Target, a type II secretion system protein from Verrucomicrobiae: MKIPTRHAPRGGPRHRTDRRGIRGFTLLEMSVAMALTMGLSTMLVGIMQQQVSFTRMLTQFRFLREEAPNINTLMTTMINKADSYRIYTSTGNAKAATNAVRDDGRALRLRLRNPDGTAAHAIIAFESQEGTNRLNYYYRSHSASTWPSHPSWTITSRPALVNFSNSTGILLVTMTGPDGEEITYAGNPD

Starting minibinder: MVTFVRPPGGPLYAYLSGGSVAPVDPEADPVELDELPPDSDFSRETLERIARELLERARAADR

Here is the predicted structure of the unmutated complex.
């Protein structure tokens, strides 16, 4: 493998040019270079610290890494399909549509429009039974007069708590993971 | 869409569609989110209101 060889020509009065160039370069250009280097280094360190903190959080908390993104996507999809929602403190209140709240909700009732123009309802509820936490999904078609006693399916059993709130004017869904980590989805953009 | 994440006892982060990450200064009053991309589905003021609420909840939970 042939390595390129640089060739430096020799000759001429280089000495005078070198002295003047060095002197002008030393004072002003060094100061500017130092300031630019310090500014870039400070900015780079800040960015790296932010990324390291974020990466550590993802590697430390399994719920955030493995389940939360999928649950967040599912929640976003269901909420975007709804044309209205109400928050309740329990599954029972959500089924009865009584005593809606703005904070500390455990059940979210959604009104869903079917492709044929009829409206169905869904309830997403955090339920704790016999030491097991579940985020359950209930569905009631437009033709049904009562809610099923059992959920259609369980979205997840990993969170320690799921909280619904809209006191800010925006629907907030906060899931607390098994290690105390929190993730909040903000839906209903206006 | 916007997602917020907080490790236990740690700082609040705001995640935006497109993968941007913005830490929220817990000592700011009012809360400011200067680093959010301009294509957010929410206004800056709305995102700052949400972040303030979540920080207040975290403070109450730590008591």
């Amino acid at each position: 493998m042939k390595i390129p060889t640089r060739h430096a020509p020799r000759g001429g009065p280089r000495h005078r040019t070198d002295r003047r160039g060095i002197r002008g370069f030393t004072l002003l250009e060094m100061s500017v270079a130092m300031a630019l280097t310090m500014g870039l280094s400070t900015m780079l360190v800040g960015i790296m610290q932010q990324q390291v903190s974020f990466t550590r959080m993802l590697t430390q908390f399994r719920f955030l890494r493995e389940e939360a993104p999928n649950i967040n996507t599912l929640m976003t999809t269901m909420i975007n399909k709804a044309d209205s929602y109400r928050i309740y403190t329990s599954t029972g209140n959500a089924k009865a549509a009584t005593n809606a709240v703005r904070d500390d909700g455990r059940a979210l009732r959604l009104r869903l429009r079917n492709p044929d123009g009829t409206a169905a309802h869904a309830i997403i509820a955090f339920e704790s039974q016999e030491g097991t936490n579940r985020l359950n999904y209930y569905y009631r078609s437009h033709s049904a007069s009562t809610w099923p006693s059992h959920p259609s399916w369980t979205i997840t059993s990993r969170p320690a708590l799921v909280n619904f709130s809209n006191s800010t004017g925006i629907l907030l869904v906060t899931m607390t993971g098994p290690d105390g980590e929190e993730i909040t989805y903000a839906g209903n953009p206006d | 869409m916007v997602t917020f994440v907080r490790p236990p006892g740690g700082p609040l982060y705001a995640y935006l569609s497109g993968g941007s990450v913005a830490p929220v200064d817990p000592e700011a009053d009012p809360v400011e989110l200067d680093e959010l991309p301009p294509d957010s589905d929410f206004s800056r003021e709305t995102l700052e209101r949400i972040a303030r609420e979540l920080l207040e909840r975290a403070r109450a939970a730590d008591r």

All structures and binding changes described here were computed predictions, and none was measured.

The first variant carried p.Ser20Leu and p.Pro23Val, both in the binder's third strand. Ser20 had no stable contact with the target, while Pro23 rested against target Gln50. Compared with the starting design, the pair produced tighter predicted binding, and this became the best design so far. Leu20 reached target Gln50, Gln51 and Phe54, and Val23 kept the Gln50 contact. Binder Tyr13 also gained target Phe54, and binder Arg57 formed a salt bridge with target Asp103. Leucine probably covered helical surface that serine was too small to reach, although neither mutation was tested alone.

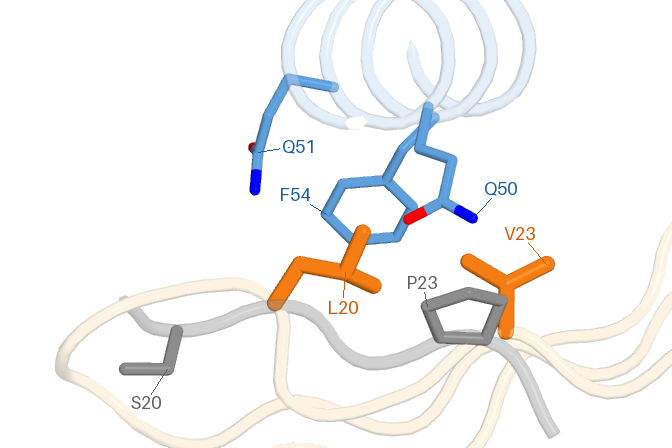
Mutations p.Ser20Leu and p.Pro23Val, with old side chains in gray, new ones in orange, and target Gln50, Gln51 and Phe54 in blue. Dashes in these pictures mark polar contacts in a single prediction; only those that persist from model to model count as bonds in the text.

Next, p.Tyr13Trp in the second strand was combined with p.Leu20Ile. Tyr13 had lain against target Phe54 and Met57, and Leu20 against target Gln50, Gln51 and Phe54. Relative to the best design so far, this binder showed a predicted loss of affinity and was set aside. Trp13 added target Gln50 and Ser53 to the tyrosine's contacts, but Ile20 only grazed Gln51. Isoleucine branches nearer the backbone than leucine, and the packing it gave up may have outweighed anything the larger ring offered.

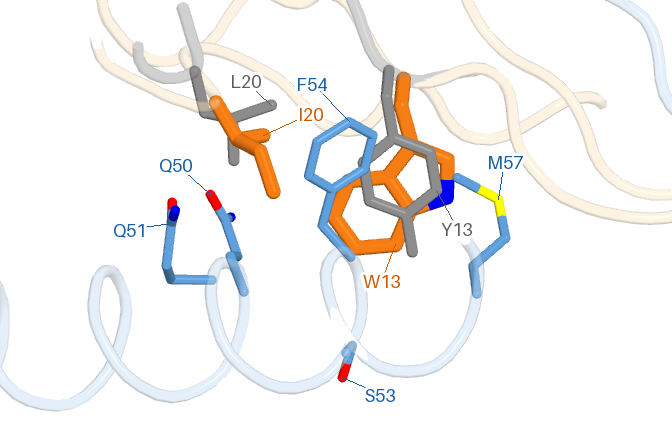
Mutations p.Tyr13Trp and p.Leu20Ile with target Gln50, Gln51, Ser53, Phe54 and Met57.

The mutations p.Met1Asn and p.Leu54Tyr changed the binder's N-terminus and its helix. Met1 had touched target Thr76 and Tyr185, and Leu54 had sat on target Thr184. The computed verdict was greatly reduced binding, and both were dropped. The binder could not be placed reliably, so there were no new contacts to read. Either the loss of a nonpolar terminal side chain or crowding by the tyrosine ring could have contributed.

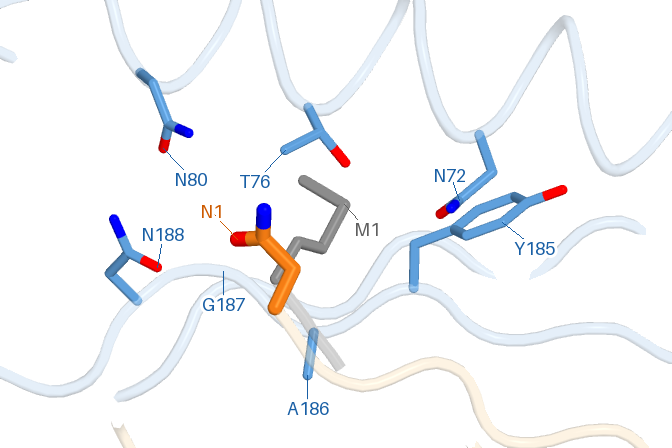
Mutation p.Met1Asn among target residues including Asn72, Thr76 and Tyr185.

Another variant paired p.Met1Val with p.Thr3Ser in the first strand. Met1 had contacted target Thr76 and Tyr185, while Thr3 had hydrogen-bonded to target Asn72 and leaned on Ile183 and Tyr185. The pair gave looser modelled binding than the best design so far and was not kept. Val1 only brushed target Asn72 and Thr76, and Ser3 retained the packing without the hydrogen bond. Binder Val2 lost its backbone hydrogen bond to target Ala186, and binder Ile50 left target Ile170. The smaller side chains seemed to loosen this end of the strand pairing.

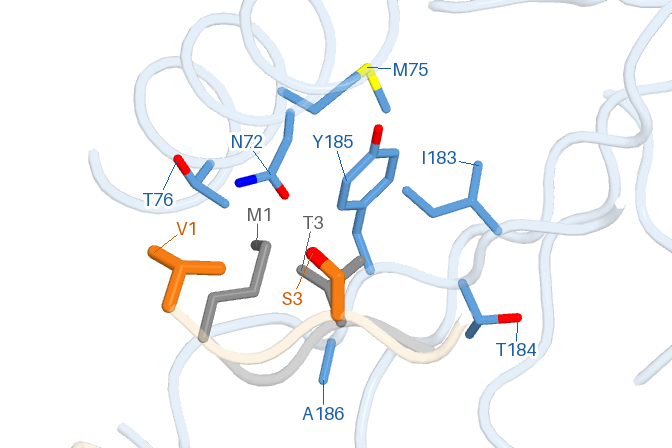
Mutations p.Thr3Ser and p.Met1Val near target Asn72, Thr76, Ile183, Tyr185 and Ala186.

The mutation p.Val24Ile enlarged a third-strand residue that had no lasting target contact. Against the best design so far, the binder carrying it showed a predicted gain in affinity, and it was carried forward. Ile24 made no lasting contact either. Binder Met1 picked up target Ile79, and the salt bridge from binder Arg57 to target Asp103 disappeared. These contacts did not explain the gain, though the extra carbon may have improved packing within the binder.

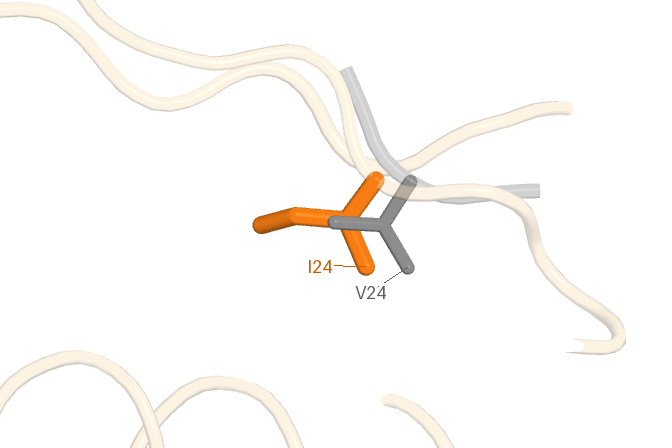
Mutation p.Val24Ile, with no target residue near enough to be drawn.

Two loop mutations, p.Pro7Ala and p.Glu27Asp, came together. Pro7 had rested on target Met57 and Phe61, whereas Glu27 had no regular partner on the target. The predicted verdict was improved binding, and both joined the best design so far. Ala7 touched the same residues as proline, and Asp27 stayed out of the interface. Binder Met1 lost target Ile79, and binder Pro8 lost target Glu181. No new contact accounted for the result; one possibility was that removing the proline ring let the loop settle more easily.

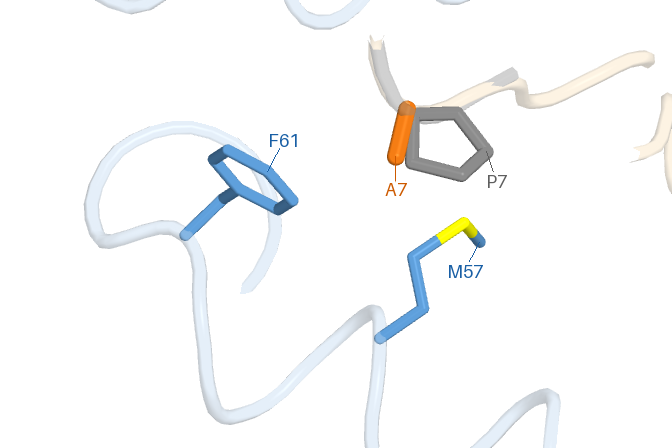
Mutation p.Pro7Ala beside target Met57 and Phe61.

In the binder's helix, p.Arg49Tyr was tried with p.Ile50Leu. Arg49 had hydrogen-bonded to the backbone of target Thr168, and Ile50 had fitted against target Ile170 and Leu172. Compared with the best design so far, they produced looser predicted binding and were discarded. Tyr49 lay on Thr168 without the hydrogen bond, and Leu50 touched Thr168 and Ile170 but no longer Leu172. Binder Thr46 also lost target Ile170. The missing polar anchor, the shifted nonpolar packing or both may have seated the helix less well.

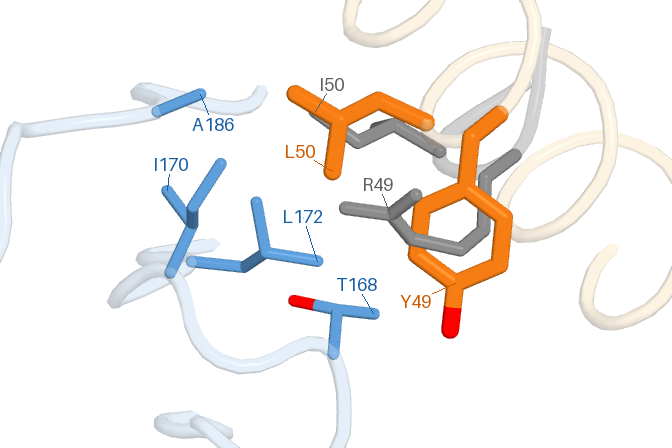
Mutations p.Ile50Leu and p.Arg49Tyr with target Thr168, Ile170, Leu172 and Ala186.

The mutation p.Glu48Lys reversed the charge of a helix residue with no consistent target contact. This binder showed a large computed loss of affinity relative to the best design so far, so Glu48 stayed. Lys48 did not engage the target either. Elsewhere, binder Arg6 lost its salt bridge to target Glu182 and binder Thr3 left target Tyr185, although binder Phe42 gained target Pro189 and binder Arg57 bonded to target Thr174. The effect was presumably indirect, perhaps through the binder's own charge balance.

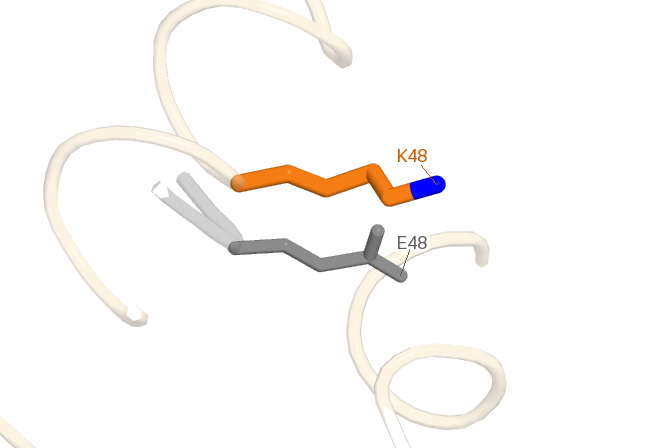
Mutation p.Glu48Lys, with no target residue within drawing range.

The next variant combined p.Phe42Trp, in the loop before the helix, with p.Glu53Arg within it. Phe42 had touched target Ile170, and Glu53 had lain on target Thr168, close to the like-charged Asp103. The modelled verdict was essentially unchanged binding, and neither was adopted. Trp42 spread over target Ile170 and Ala186 through Pro189, while Arg53 kept Thr168 and formed a salt bridge with Asp103. However, binder Leu20 lost target Phe54, and binder Arg57 lost its hydrogen bond to target Ser165. Gains and losses may have cancelled.

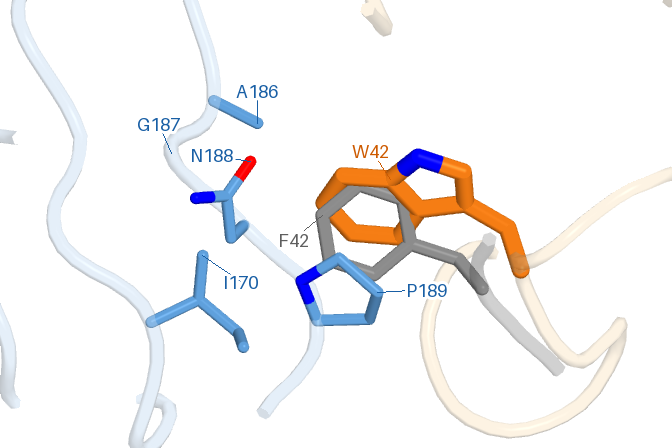
Mutation p.Phe42Trp with target Ile170, Ala186, Gly187, Asn188 and Pro189.

In the first strand, p.Arg6His replaced a residue that had held target Glu182 by both a backbone hydrogen bond and a salt bridge. It produced much looser predicted binding than the best design so far and was rejected. His6 preserved the backbone bond but not the salt bridge, and binder Leu20 lost target Phe54. Histidine is shorter and mostly uncharged, which suggested that this position needed a long, positive side chain in addition to strand pairing.

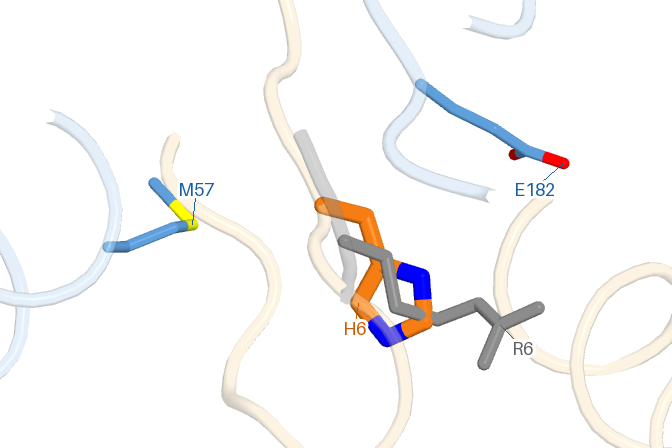
Mutation p.Arg6His near target Met57 and Glu182.

One position earlier, p.Val5Ser changed a residue that had nestled among target Met57, Leu64 and Ile183. In comparison with the best design so far, the binder showed a predicted drop in affinity, and valine was retained. Ser5 made only glancing contact with target Glu182 and Ile183. Binder Thr3 lost target Ile183 and Tyr185, and binder Ala7 lost target Met57. A small polar side chain was probably a poor filling for this nonpolar patch between the target's helical surface and its strand.

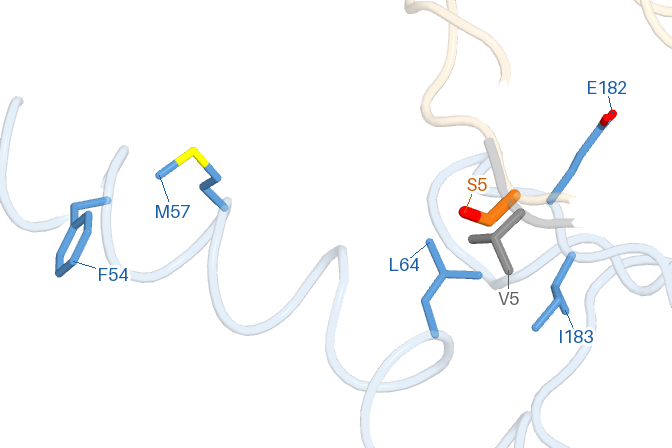
Mutation p.Val5Ser with target Phe54, Met57, Leu64, Glu182 and Ile183.

In the third strand, p.Leu20Ser restored the starting residue alongside p.Val23Ser. At this stage Leu20 had contacted target Phe54, and Val23 target Gln50. The computed verdict was sharply reduced binding, and the pair was not kept. Ser20 had no stable contact and Ser23 scarcely reached Gln50, though binder Val21 now met target Phe54. As with the first variant, the result suggested that this strand benefited from presenting nonpolar bulk to the target helix.

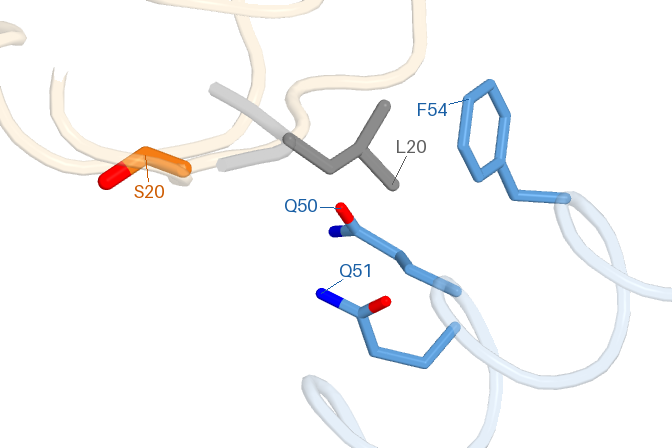
Mutation p.Leu20Ser beside target Gln50, Gln51 and Phe54.

The mutation p.Val23Asp was then paired with p.Arg57Lys in the helix. Val23 had rested on target Gln50, and Arg57 had hydrogen-bonded to target Ser165. Together they gave looser modelled binding than the best design so far and were dropped. Asp23 had no regular contact, while Lys57 traded the Ser165 bond for a salt bridge with target Asp103. Binder Glu53 gained a hydrogen bond to target Ser167, and binder Thr46 lost target Ile170. The new polar contacts apparently did not repay the losses, but the two mutations could not be separated.

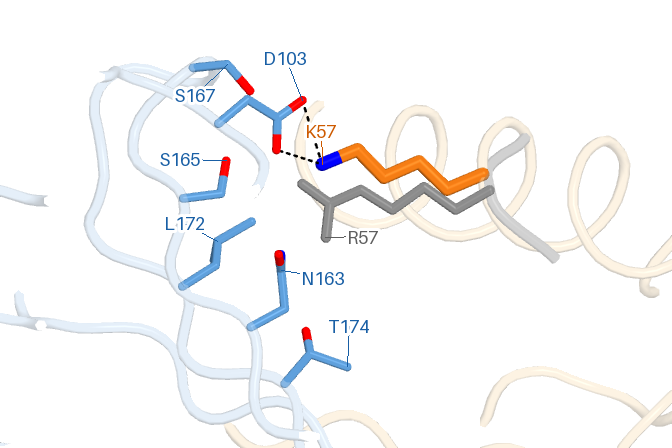
Mutation p.Arg57Lys among target residues including Asp103, Ser165 and Ser167.

With p.Val5Gly, glycine replaced the first-strand valine that had touched target Met57, Leu64 and Ile183. The binder showed a large predicted loss of affinity against the best design so far, and valine again stayed. Gly5 only skimmed target Met57, Glu182 and Ile183. Glycine fared worse than serine had, plausibly because it left the nonpolar patch emptier and also made the strand more flexible.

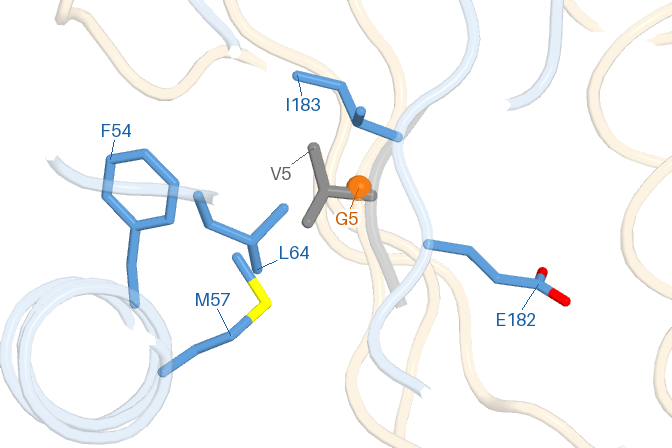
Mutation p.Val5Gly with target Phe54, Met57, Leu64, Glu182 and Ile183.

The single mutation p.Leu54Asp altered the helix residue that had sat on target Thr184. The predicted verdict was greatly reduced binding, and it was discarded. No dependable arrangement of the complex emerged. A carboxylate was probably costly to bury against the target's sheet. The earlier variant containing Tyr54 had ended similarly, consistent with a preference for a medium-sized aliphatic residue, although it had carried a second mutation.

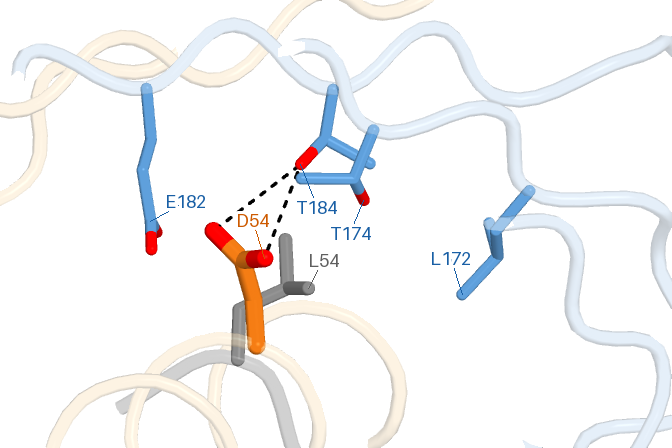
Mutation p.Leu54Asp near target Leu172, Thr174, Glu182 and Thr184.

Another variant joined p.Pro8Arg, in the loop after the first strand, with p.Tyr13Phe. Pro8 had lain against target Gly180, and Tyr13 against target Phe54 and Met57. Compared with the best design so far, they produced far looser computed binding and were set aside. Arg8 kept Gly180 and made a backbone hydrogen bond to target Gln60, while Phe13 kept only Met57. Binder Val5 and Ala7 both lost target Met57, and Ala7 also lost target Phe61. The loop may have rearranged without its proline, though the missing tyrosine hydroxyl could also have mattered.

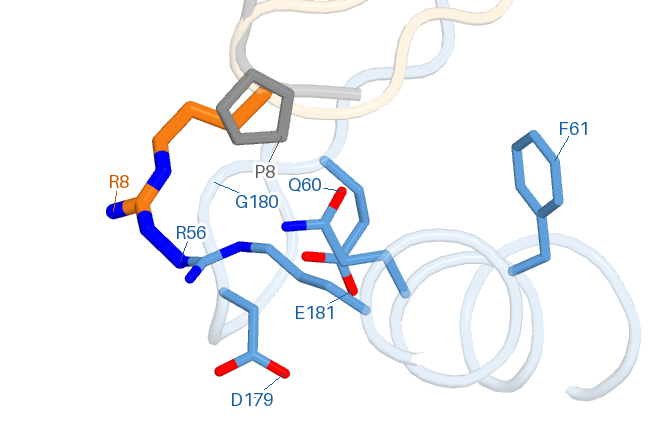
Mutation p.Pro8Arg among target residues including Gln60, Phe61 and Gly180.

The mutations p.Arg6Asn and p.Tyr13Asn placed asparagine in the first and second strands. Arg6 had paired with target Glu182 through backbone and side chain, and Tyr13 had covered target Phe54 and Met57. This binder showed a steep predicted fall in affinity relative to the best design so far and was not adopted. Asn6 kept only the backbone bond, and Asn13 had no persistent contact. Binder Val5 lost target Met57 and Leu64, and binder Ala7 lost Met57 too. A short, neutral amide could presumably replace neither the charge nor the ring.

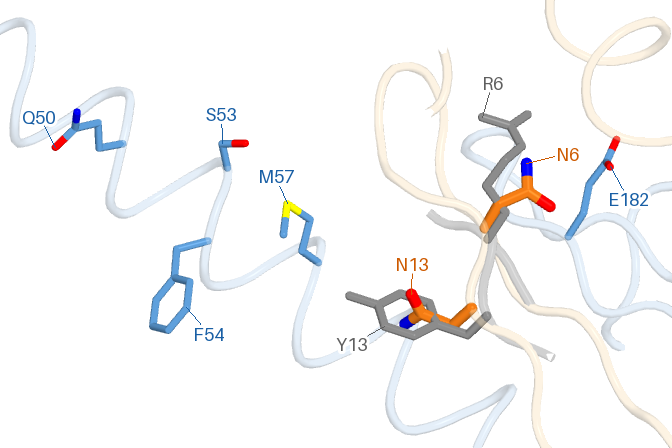
Mutations p.Arg6Asn and p.Tyr13Asn with target Gln50, Ser53, Phe54, Met57 and Glu182.

On its own, p.Pro8Ser replaced the loop proline that had rested on target Gly180. The modelled verdict was strongly reduced binding, so proline remained. Ser8 made a backbone hydrogen bond to target Gln60 but gave up Gly180. Binder Leu20 lost target Phe54, while binder Phe42 gained target Pro189. Both replacements at this position had found Gln60 in variants that fared much worse, which suggested that proline's rigid shape was worth more than that bond.

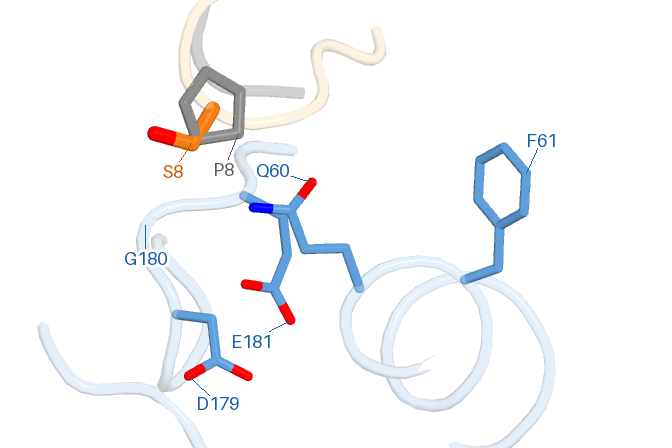
Mutation p.Pro8Ser with target Gln60, Phe61, Asp179, Gly180 and Glu181.

The best design overall carried p.Pro7Ala, p.Ser20Leu, p.Pro23Val, p.Val24Ile and p.Glu27Asp. It was predicted to bind far better than the starting design, and its interface was modelled with confidence.

Final sequence: MVTFVRAPGGPLYAYLSGGLVAVIDPDADPVELDELPPDSDFSRETLERIARELLERARAADR

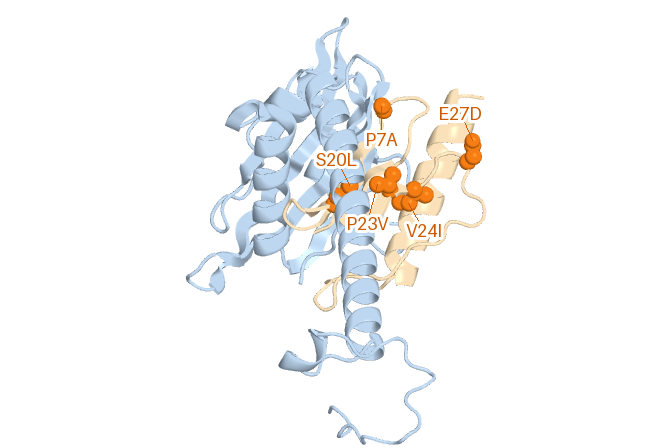
The final complex, with the target in pale blue, the binder in pale orange and the side chains that differ from the start as orange spheres.

The predictions favored a binder whose Val2, Phe4 and Arg6 paired backbone to backbone with target Ala186, Thr184 and Glu182. Single mutations supported a nonpolar side chain at binder position 5 for target Met57, Leu64 and Ile183, a long positive one at 6 for target Glu182, proline at 8, and leucine over an acid at 54. Evidence from paired mutations was less specific. It favored binder Met1 and Thr3 at the start of the strand, Tyr13, Leu20 and Val23 over the target helix from Gln50 to Met57, and Arg49, Ile50 and Arg57 along target Ser165 to Leu172.

The predictions disfavored shrinking the nonpolar anchors or making them polar, and added tryptophan contacts or salt bridges to target Asp103 were no guarantee of a gain. Binder positions outside the interface also counted, with isoleucine preferred over valine at 24 and glutamate over lysine at 48.